# Designing a minibinder against pectate lyase

The target is pectate lyase from Arthrodermataceae.

Target sequence: MKFTAATIIAMVYVSTAFASNVSCVYQKGTKGDHIVGLKGAVQAYGGQYHVSGRSGSTFATYGSAKLTLRRTGDHPSVNSYTDAATVANKIQEIIDCCYNYGYTECVGNGDIISFSNGGRINVNVAHN

Starting binder sequence: MINLGEVLLEVLSLMYDEVKARGLSTDLSAEDAYRLANEVAREHGIPYDSANTEATKQILKSNFRDYSRFRRRREAQ

Folding the sequences together gives this model.
Amino acid sequence: MKFTAATIIAMVYVSTAFASNVSCVYQKGTKGDHIVGLKGAVQAYGGQYHVSGRSGSTFATYGSAKLTLRRTGDHPSVNSYTDAATVANKIQEIIDCCYNYGYTECVGNGDIISFSNGGRINVNVAHN
Amino acid sequence: MINLGEVLLEVLSLMYDEVKARGLSTDLSAEDAYRLANEVAREHGIPYDSANTEATKQILKSNFRDYSRFRRRREAQ
């Protein structure tokens, strides 16, 4: 296949349309299906998460995937809260990252900003 | 009640099998995803219980899309 200016532009456009504020890497054993299930479990919970530690705690599991949340950034607050919908949206970005890189087994993470206390919460999908 | 996440993935898998058996696209509308989920759950005796709301239907549509594209890629590999 020969590259043309039109082909290059189209490929670049498609790549930017799927950009996300998370990172993801291949992880043997952490099935993408289980990340979808993890998102579903978070959506079904529907409540609020209280995240008080910087080392992270497990808040949900589904098969080979687990959700860990931790405080990040320099914010001094001891009370970091986020709701399930916001966490699920970040899990969605991780799912999209995994899919866009061609991973069917994957882990990933990204930060959300909690305006209730001005801190950041890292949403991490890890191997369970 | 069974863990909803565990029940959800089972329902999504059955929905995928049914869509493929019918020769249809996995890009279902939210309403079609909701109806199909309840149909396959009922047919298989799965205690799937989801509210008949637009929010729930959109969540299911999104989950089915994500499940389907991971499964399709696995089957292509």
């Amino acid at each position: 296949m020969k590259f043309t200016a039109a082909t290059i532009i189209a490929m670049v456009y498609v790549s930017t349309a799927f950009a996300s504020n998370v990172s993801c890497v291949y992880q043997k054993g952490t099935k993408g299906d289980h990340i979808v299930g993890l998102k579903g479990a978070v959506q079904a919970y529907g409540g609020q998460y209280h995240v008080s530690g910087r080392s992270g705690s497990t808040f949900a599991t589904y098969g080979s995937a687990k959700l860990t949340l931790r405080r990040t950034g320099d914010h001094p607050s001891v009370n970091s809260y986020t709701d399930a919908a916001t966490v699920a949206n970040k899990i969605q970005e991780i799912i999209d990252c995994c899919y866009n890189y061609g991973y069917t087994e994957c882990v990933g993470n990204g930060d959300i900003i909690s305006f209730s206390n001005g801190g950041r919460i890292n949403v991490n999908v890890a191997h369970n | 009640m069974i863990n909803l996440g565990e029940v959800l993935l089972e329902v999504l898998s059955l929905m995928y099998d049914e869509v493929k058996a019918r020769g249809l696209s996995t890009d279902l509308s939210a309403e079609d995803a909701y109806r199909l989920a309840n149909e396959v759950a009922r047919e298989h005796g799965i205690p799937y219980d989801s509210a008949n709301t637009e929010a729930t239907k959109q969540i299911l549509k999104s989950n089915f899309r994500d499940y389907s594209r991971f499964r399709r890629r696995r089957e292509a590999q």

Every structure and outcome here is computed, and none has been tested experimentally.

## Trial 1

The binder's third helix receives tyrosine in place of Asp66, leucine in place of Arg69 and lysine in place of Arg73. Asp66 forms a salt bridge with target Lys39, Arg69 forms one with Asp96, and Arg73 hydrogen-bonds to the Tyr99 backbone.

The variant ranks far worse than the starting design, with no reliable binding pose. Removing both charge pairs is a plausible cause.

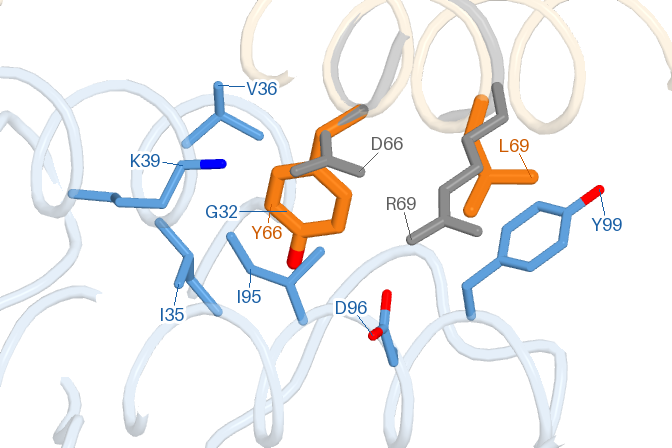
Tyr66 and Leu69 overlaid on the earlier pose near target Lys39 and Asp96, with old side chains gray, new ones orange and target residues blue. Dashes in these pictures mark polar contacts in a single prediction; the text goes by what most predictions agree on, which may be fewer bonds.

## Trial 2

Tryptophan goes in place of Leu4, a first-helix residue touching target Ala44. Valine replaces the binder's second-helix Ala33, which has no lasting contact, and methionine replaces third-helix Asn63, which hydrogen-bonds to target Lys39 and Gln43.

This design ranks far worse and cannot be placed confidently. Methionine lacks asparagine's polar amide, though tryptophan's bulk may also matter.

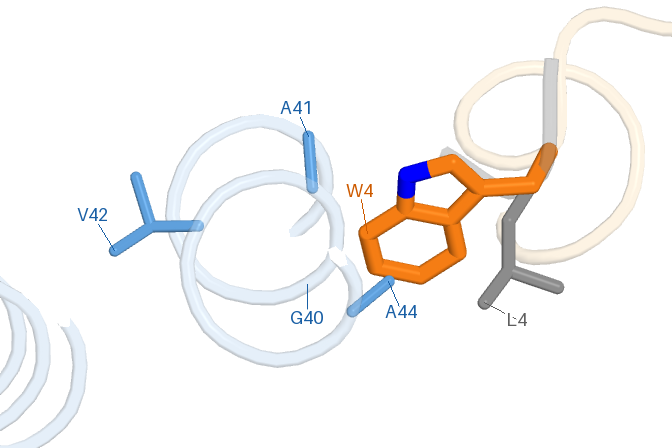
Tryptophan in place of Leu4, overlaid on the earlier pose near target Gly40 and Ala44.

## Trial 3

Serine stands in place of Asp66, leucine in place of Arg69 and tyrosine in place of Arg73. The original residues engage target Lys39, Asp96 and Tyr99, respectively.

Ranking far worse, the variant has no dependable pose. Small and large replacements for Asp66 have now fared alike, suggesting that charge matters more than size, although both came with Leu69.

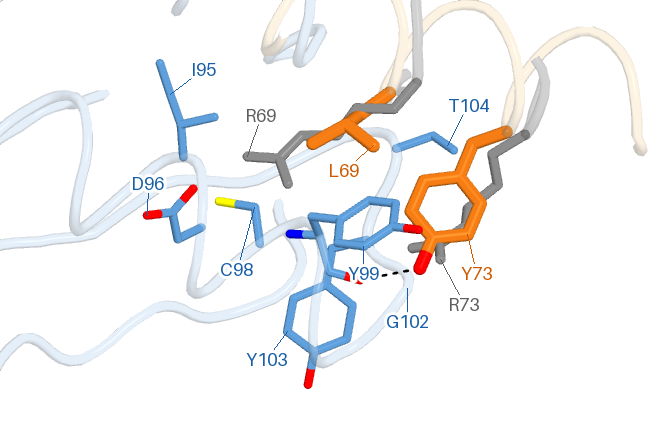
Tyr73 and Leu69, replacing arginines, near target Asp96, Tyr99 and Thr104.

## Trial 4

Tryptophan takes the place of Glu6, beside target Tyr62. In the third helix, glutamate replaces Phe70, which lies against target Gly32, Val36, Ile95, Cys98 and Tyr99, and asparagine replaces Arg74, the salt-bridge partner of Asp33.

The result ranks far worse, and its docking is uncertain. Putting a carboxylate on a largely nonpolar patch is probably costly, since it must shed water with little compensation.

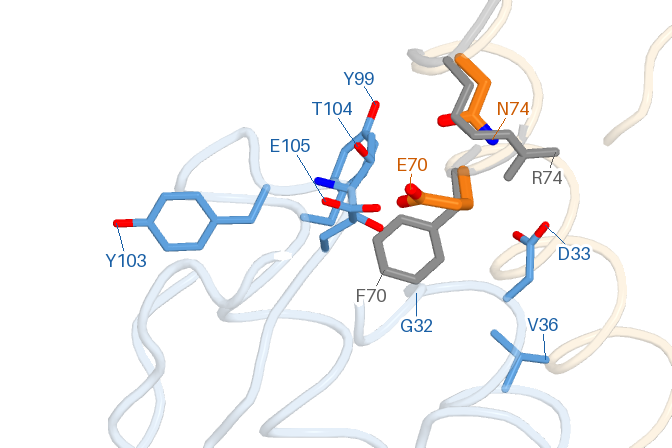
Glu70 and Asn74 overlaid on the earlier pose near target Asp33, Val36 and Tyr99.

## Trial 5

The substitutions are valine in place of Leu12, tyrosine in place of Asp66 and tryptophan in place of Arg74. Leu12 grazes target Val36, Asp66 bonds with Lys39 and Gln92, and Arg74 pairs with Asp33.

No convincing complex emerges from this design, which ranks far worse. Arg69 is intact this time, which strengthens the suspicion about Asp66 without isolating it.

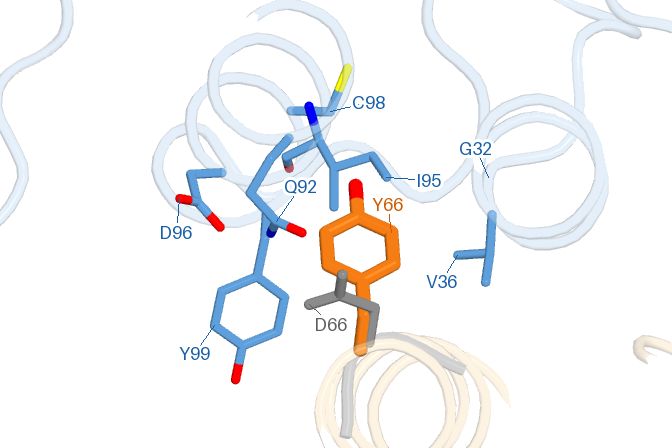
Tyrosine in place of Asp66, overlaid on the earlier pose near target Val36, Gln92 and Ile95.

## Trial 6

The third helix gets histidine in place of Asn63, lysine in place of Tyr67 and valine in place of Arg74. Asn63 bonds with target Lys39 and Gln43, while the other two contact Asp33.

The design ranks far worse, with its position on the target unresolved. Histidine can hydrogen-bond, but its ring may not reproduce asparagine's geometry.

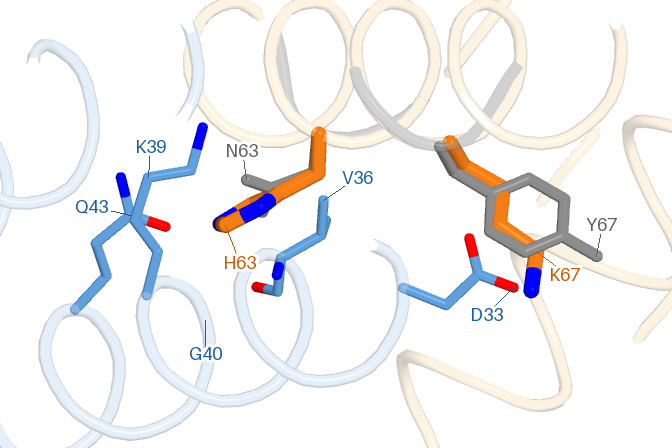
His63 and Lys67 overlaid on the earlier pose near target Asp33, Lys39 and Gln43.

## Trial 7

Glutamine appears in place of Leu4, alanine in place of Glu6 and methionine in place of the terminal Gln77. The old residues touch target Ala44, touch Tyr62 and skim Gly102 and Thr104, respectively.

This variant ranks worse. Gln4 and Ala6 keep the same partners, and Met77 rests on Thr104, so the contacts do not explain the decline.

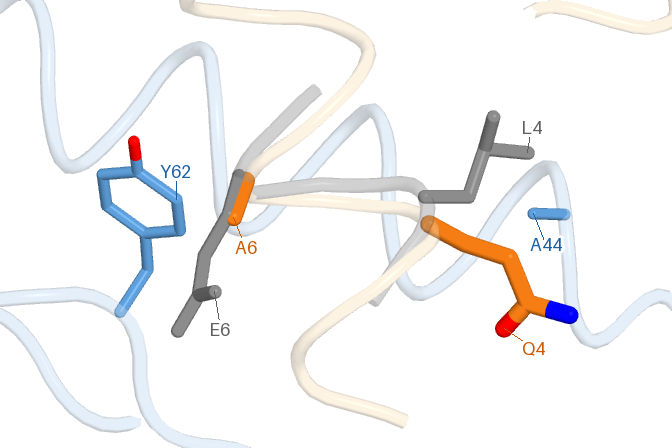
Gln4 and Ala6, replacing leucine and glutamate, near target Ala44 and Tyr62.

## Trial 8

Alanine goes in place of Val19, a first-helix residue with no regular target contact. Leucine replaces Arg73, which touches target Tyr99, Gly102 and Thr104, and glutamate replaces Arg74, the partner of Asp33.

The design ranks better and becomes the current lead, carrying all three substitutions forward. Leu73 gives up the Tyr99 backbone bond but covers Gly102 and Thr104. Glu74 forms a salt bridge with target Lys31, despite the like charge of nearby Asp33. Nonpolar packing and the new pairing may both help, while Ala19 still makes no lasting contact.

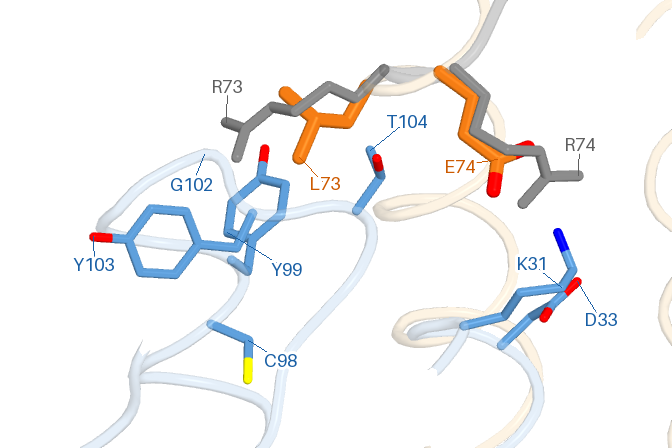
Leu73 and Glu74, replacing arginines, near target Lys31, Asp33, Gly102 and Thr104.

## Trial 9

Glutamine is put in place of Leu9, leucine in place of Asn63 and threonine in place of Phe70. First-helix Leu9 touches target Asp33 and Tyr62, Asn63 meets Val36, Lys39 and Gln43, and Phe70 covers the patch around Ile95.

Against the current lead, this ranks far worse and yields no trustworthy pose. Threonine probably covers too little of the patch, and leucine cannot supply Asn63's hydrogen bonds.

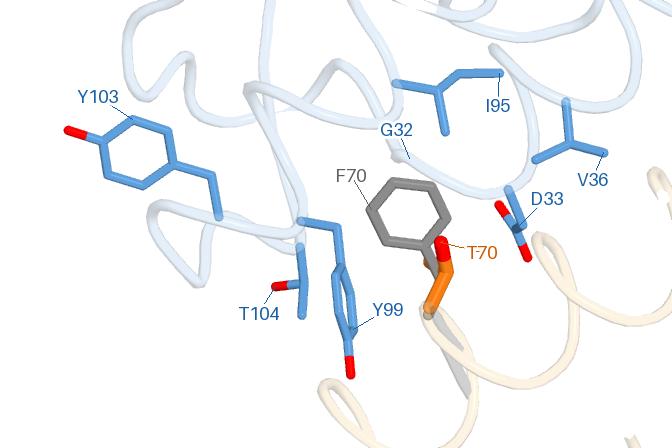
Threonine in place of Phe70, overlaid on the earlier pose near target Val36, Ile95 and Tyr99.

## Trial 10

Isoleucine goes in place of Leu9, lysine in place of Asn63 and tryptophan in place of Phe70. The old residues neighbor target Tyr62, Lys39 and Ile95, respectively.

The variant ranks far worse, without a settled binding arrangement. Lys63 could repel target Lys39, and tryptophan may be too large for phenylalanine's site.

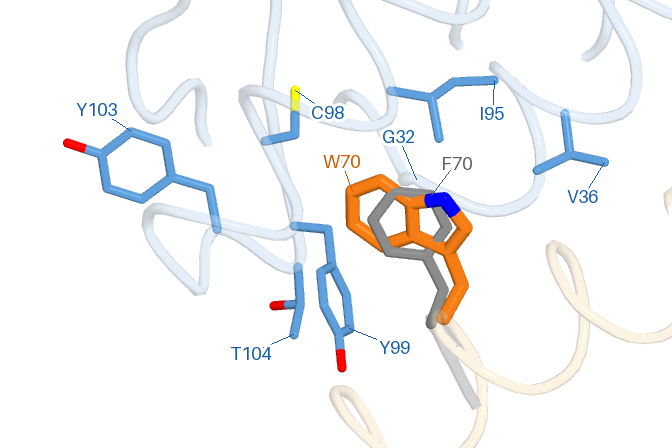
Tryptophan in place of Phe70 near target Val36, Ile95 and Tyr99.

## Trial 11

Aspartate stands in place of Asn52, a loop residue without persistent contacts. Tyrosine replaces Asn63, the partner of target Lys39 and Gln43, and arginine replaces Leu73, beside Gly102 and Thr104.

This combination ranks far worse and docks unreliably. The starting design accommodates Arg73, so crowding by Tyr63 seems the likelier cause.

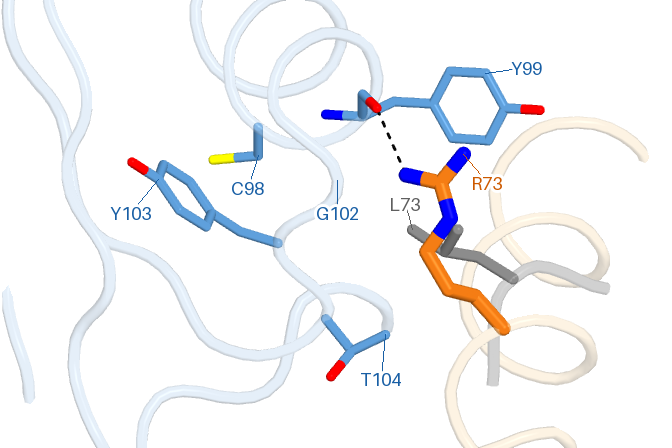
Arginine in place of Leu73 near target Tyr99, Gly102 and Thr104.

## Trial 12

The binder receives alanine in place of both Gly5 and Leu73, and arginine in place of Glu74. Gly5 brushes target Tyr62, Leu73 covers Gly102 and Thr104, and Glu74 pairs with Lys31.

The design ranks worse. Ala5 meets target Ala41 and Tyr62, and Arg74 restores the Asp33 salt bridge, but Ala73 only just reaches Thr104 and Phe70 loses contact with Tyr99. Thinner packing at this end of the helix may outweigh the gains.

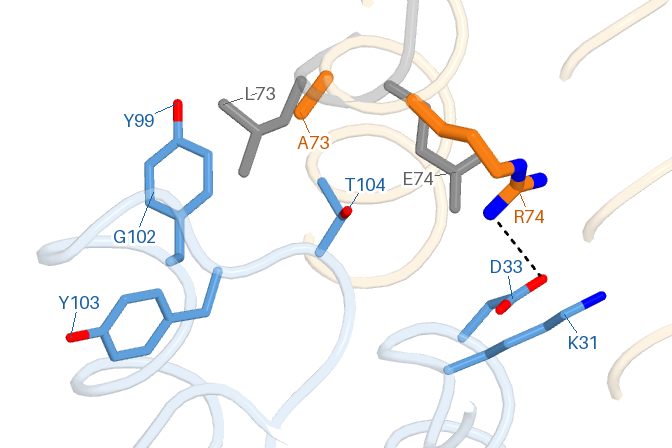
Arg74 and Ala73, replacing glutamate and leucine, near target Lys31, Asp33 and Thr104.

## Trial 13

Alanine goes in place of both Glu6 and Leu9, and glutamine in place of third-helix Ser62. Glu6 skims target Tyr62, Leu9 touches Tyr62 and Asp33, and the binder's Ser62 hydrogen-bonds to target Lys39.

The outcome is a design that ranks worse. Ala9 no longer reaches Asp33, Gln62 finds no stable partner, and binder Ile59 leaves Gln43. New contacts elsewhere, including binder Leu8 with Gly40, apparently do not compensate.

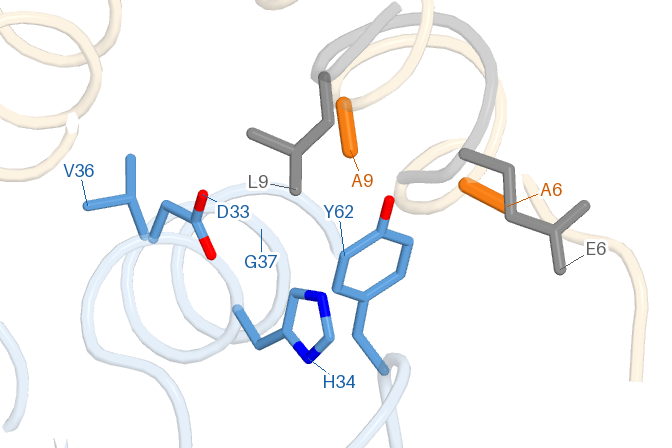
Ala9 and Ala6, replacing leucine and glutamate, near target Asp33 and Tyr62.

## Trial 14

Proline enters the second helix in place of Ala30, while the third gets glutamate in place of Thr53 and lysine in place of Ala55. None of the old residues consistently touches the target.

This variant ranks better, and all three substitutions pass into the current lead. Lys55 lies against target Ala44 and hydrogen-bonds to the backbones of Gln43 and Ala44. Binder Leu8, Leu9 and Ile59 also gain contacts, although Asn63 loses its bond to Lys39. Lysine's length and charge suit the exposed carbonyls near a helix end, making it a likely contributor. Pro30 and Glu53 make no lasting contacts but could influence the binder's fold.

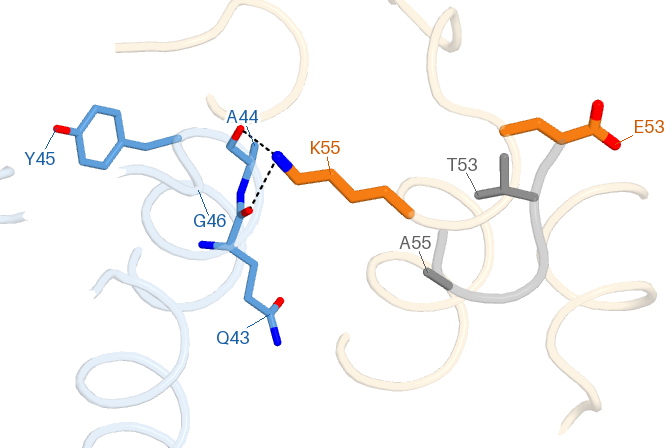
Lys55 and Glu53, replacing alanine and threonine, near target Gln43 and Ala44.

## Trial 15

Tyrosine goes in place of both Ile2 and Ser62, and leucine in place of Phe70. Ile2 has no regular partner, Ser62 bonds with target Lys39, and Phe70 spans the nonpolar patch.

The design ranks far worse. Neither new tyrosine engages the target steadily, Leu70 retains only Gly32 and Tyr99, and binder Asp66 loses contact with Ile95. Nonpolar character alone seems insufficient at position 70, though the lost serine bond may contribute.

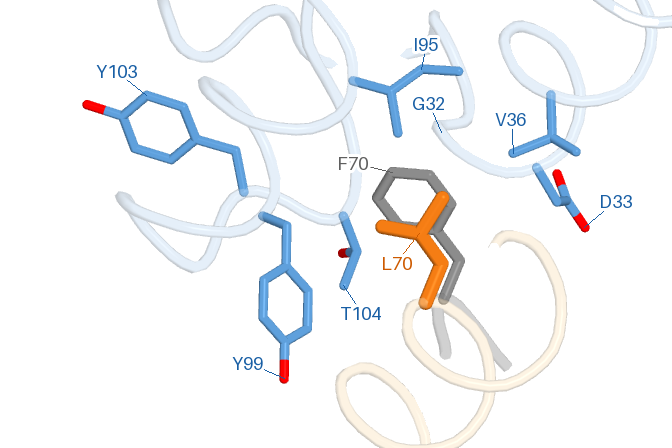
Leucine in place of Phe70 near target Gly32, Val36, Ile95 and Tyr99.

## Trial 16

Phenylalanine is placed at Asn63, threonine at Tyr67 and valine at Leu73. The old residues contact target Val36 and Gln43, Asp33, and the Tyr99–Thr104 region, respectively.

No credible pose is found, and the variant ranks far worse. Phenylalanine cannot hydrogen-bond to Gln43, while β-branched threonine and valine may weaken the helix.

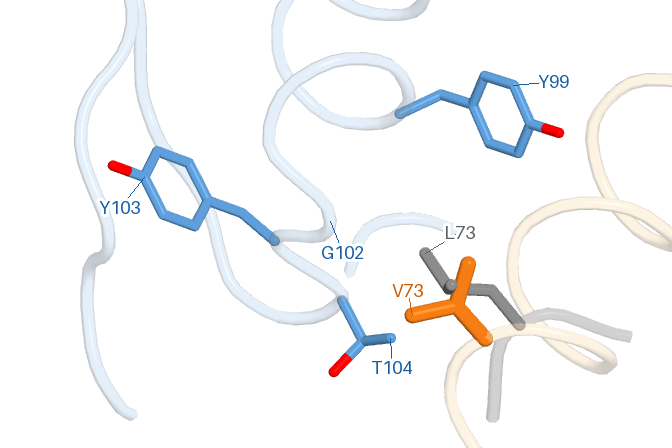
Valine in place of Leu73 near target Tyr99, Gly102 and Thr104.

## Trial 17

Lysine stands in place of Leu9, methionine in place of Phe70 and leucine in place of Gln77. Leu9 touches target Asp33 and Tyr62, Phe70 covers the nonpolar patch, and Gln77 now hydrogen-bonds to the Gly102 backbone.

This too ranks far worse. Lys9 keeps Tyr62 but trades Asp33 for His34, and Leu77 touches Thr104 without the hydrogen bond. Met70, like Leu70, misses Val36, Ile95 and Cys98, suggesting that phenylalanine's shape matters.

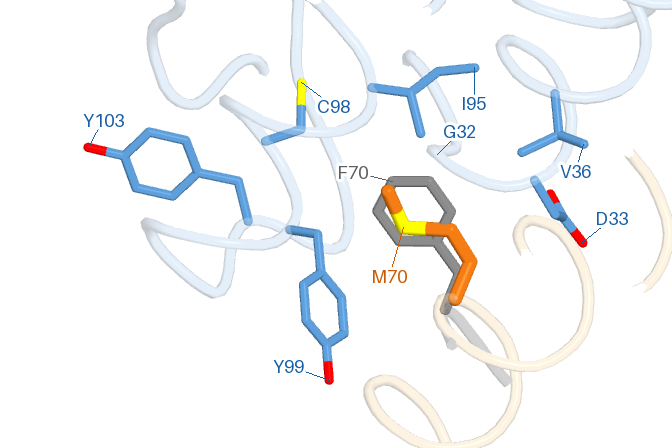
Methionine in place of Phe70 near target Gly32, Val36, Ile95 and Tyr99.

## Trial 18

Threonine returns in place of Glu53, which has no steady partner, and arginine in place of Leu73, beside target Tyr99, Gly102 and Thr104. Methionine replaces Asn63, which touches Val36 and bonds with Gln43.

The variant ranks far worse, with no well-defined complex. Thr53 and Arg73 both occur in the starting design, so suspicion falls mainly on losing asparagine's amide.

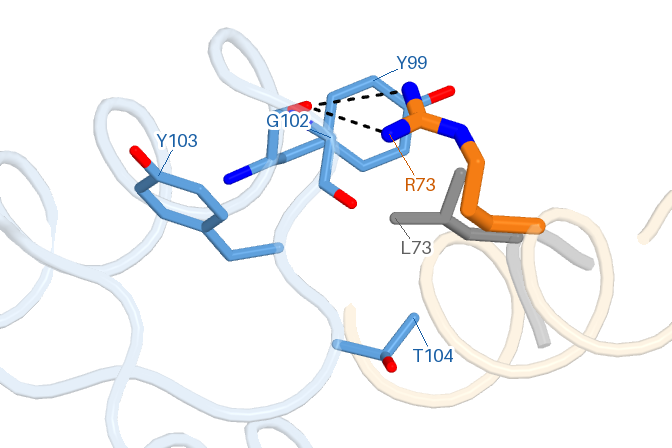
Arginine in place of Leu73 beside target Tyr99, Gly102 and Thr104.

## The final design

The best design comes from trial 14 and carries Ala19, Pro30, Glu53, Lys55, Leu73 and Glu74. It ranks far better than the start and has a confidently predicted interface.

Final sequence: MINLGEVLLEVLSLMYDEAKARGLSTDLSPEDAYRLANEVAREHGIPYDSANEEKTKQILKSNFRDYSRFRRLEEAQ

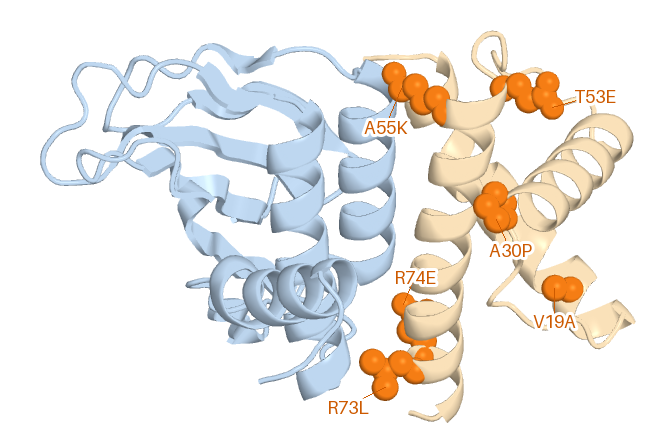
The final complex, with the target pale blue, the binder pale orange and side chains differing from the start as orange spheres.

## What this target wants

The predictions favor an interface carried by the binder's third helix, with Phe70 on the patch formed by target Gly32, Val36, Ile95, Cys98 and Tyr99. Around it they favor compact polar residues and matched charges: Ser62 and Asp66 for target Lys39, Asn63 for Gln43, and Arg69 for Asp96. Binder Tyr67 lies against target Asp33.

At the edges, they favor a long hydrogen-bond donor, Lys55, reaching the Gln43 and Ala44 backbones, and a medium-sized nonpolar residue, Leu73, over Tyr99, Gly102 and Thr104. Glu74 is compatible, although its Lys31 salt bridge does not persist in the final model. From the first helix, Leu8 and Leu9 add packing against target Gly40 and Tyr62.

The predictions disfavor replacing Phe70 or Asn63, removing the charges at 66 and 69, enlarging Ser62, and trimming Leu9 or Leu73 to alanine. Because every trial combines substitutions, each of these preferences remains an inference.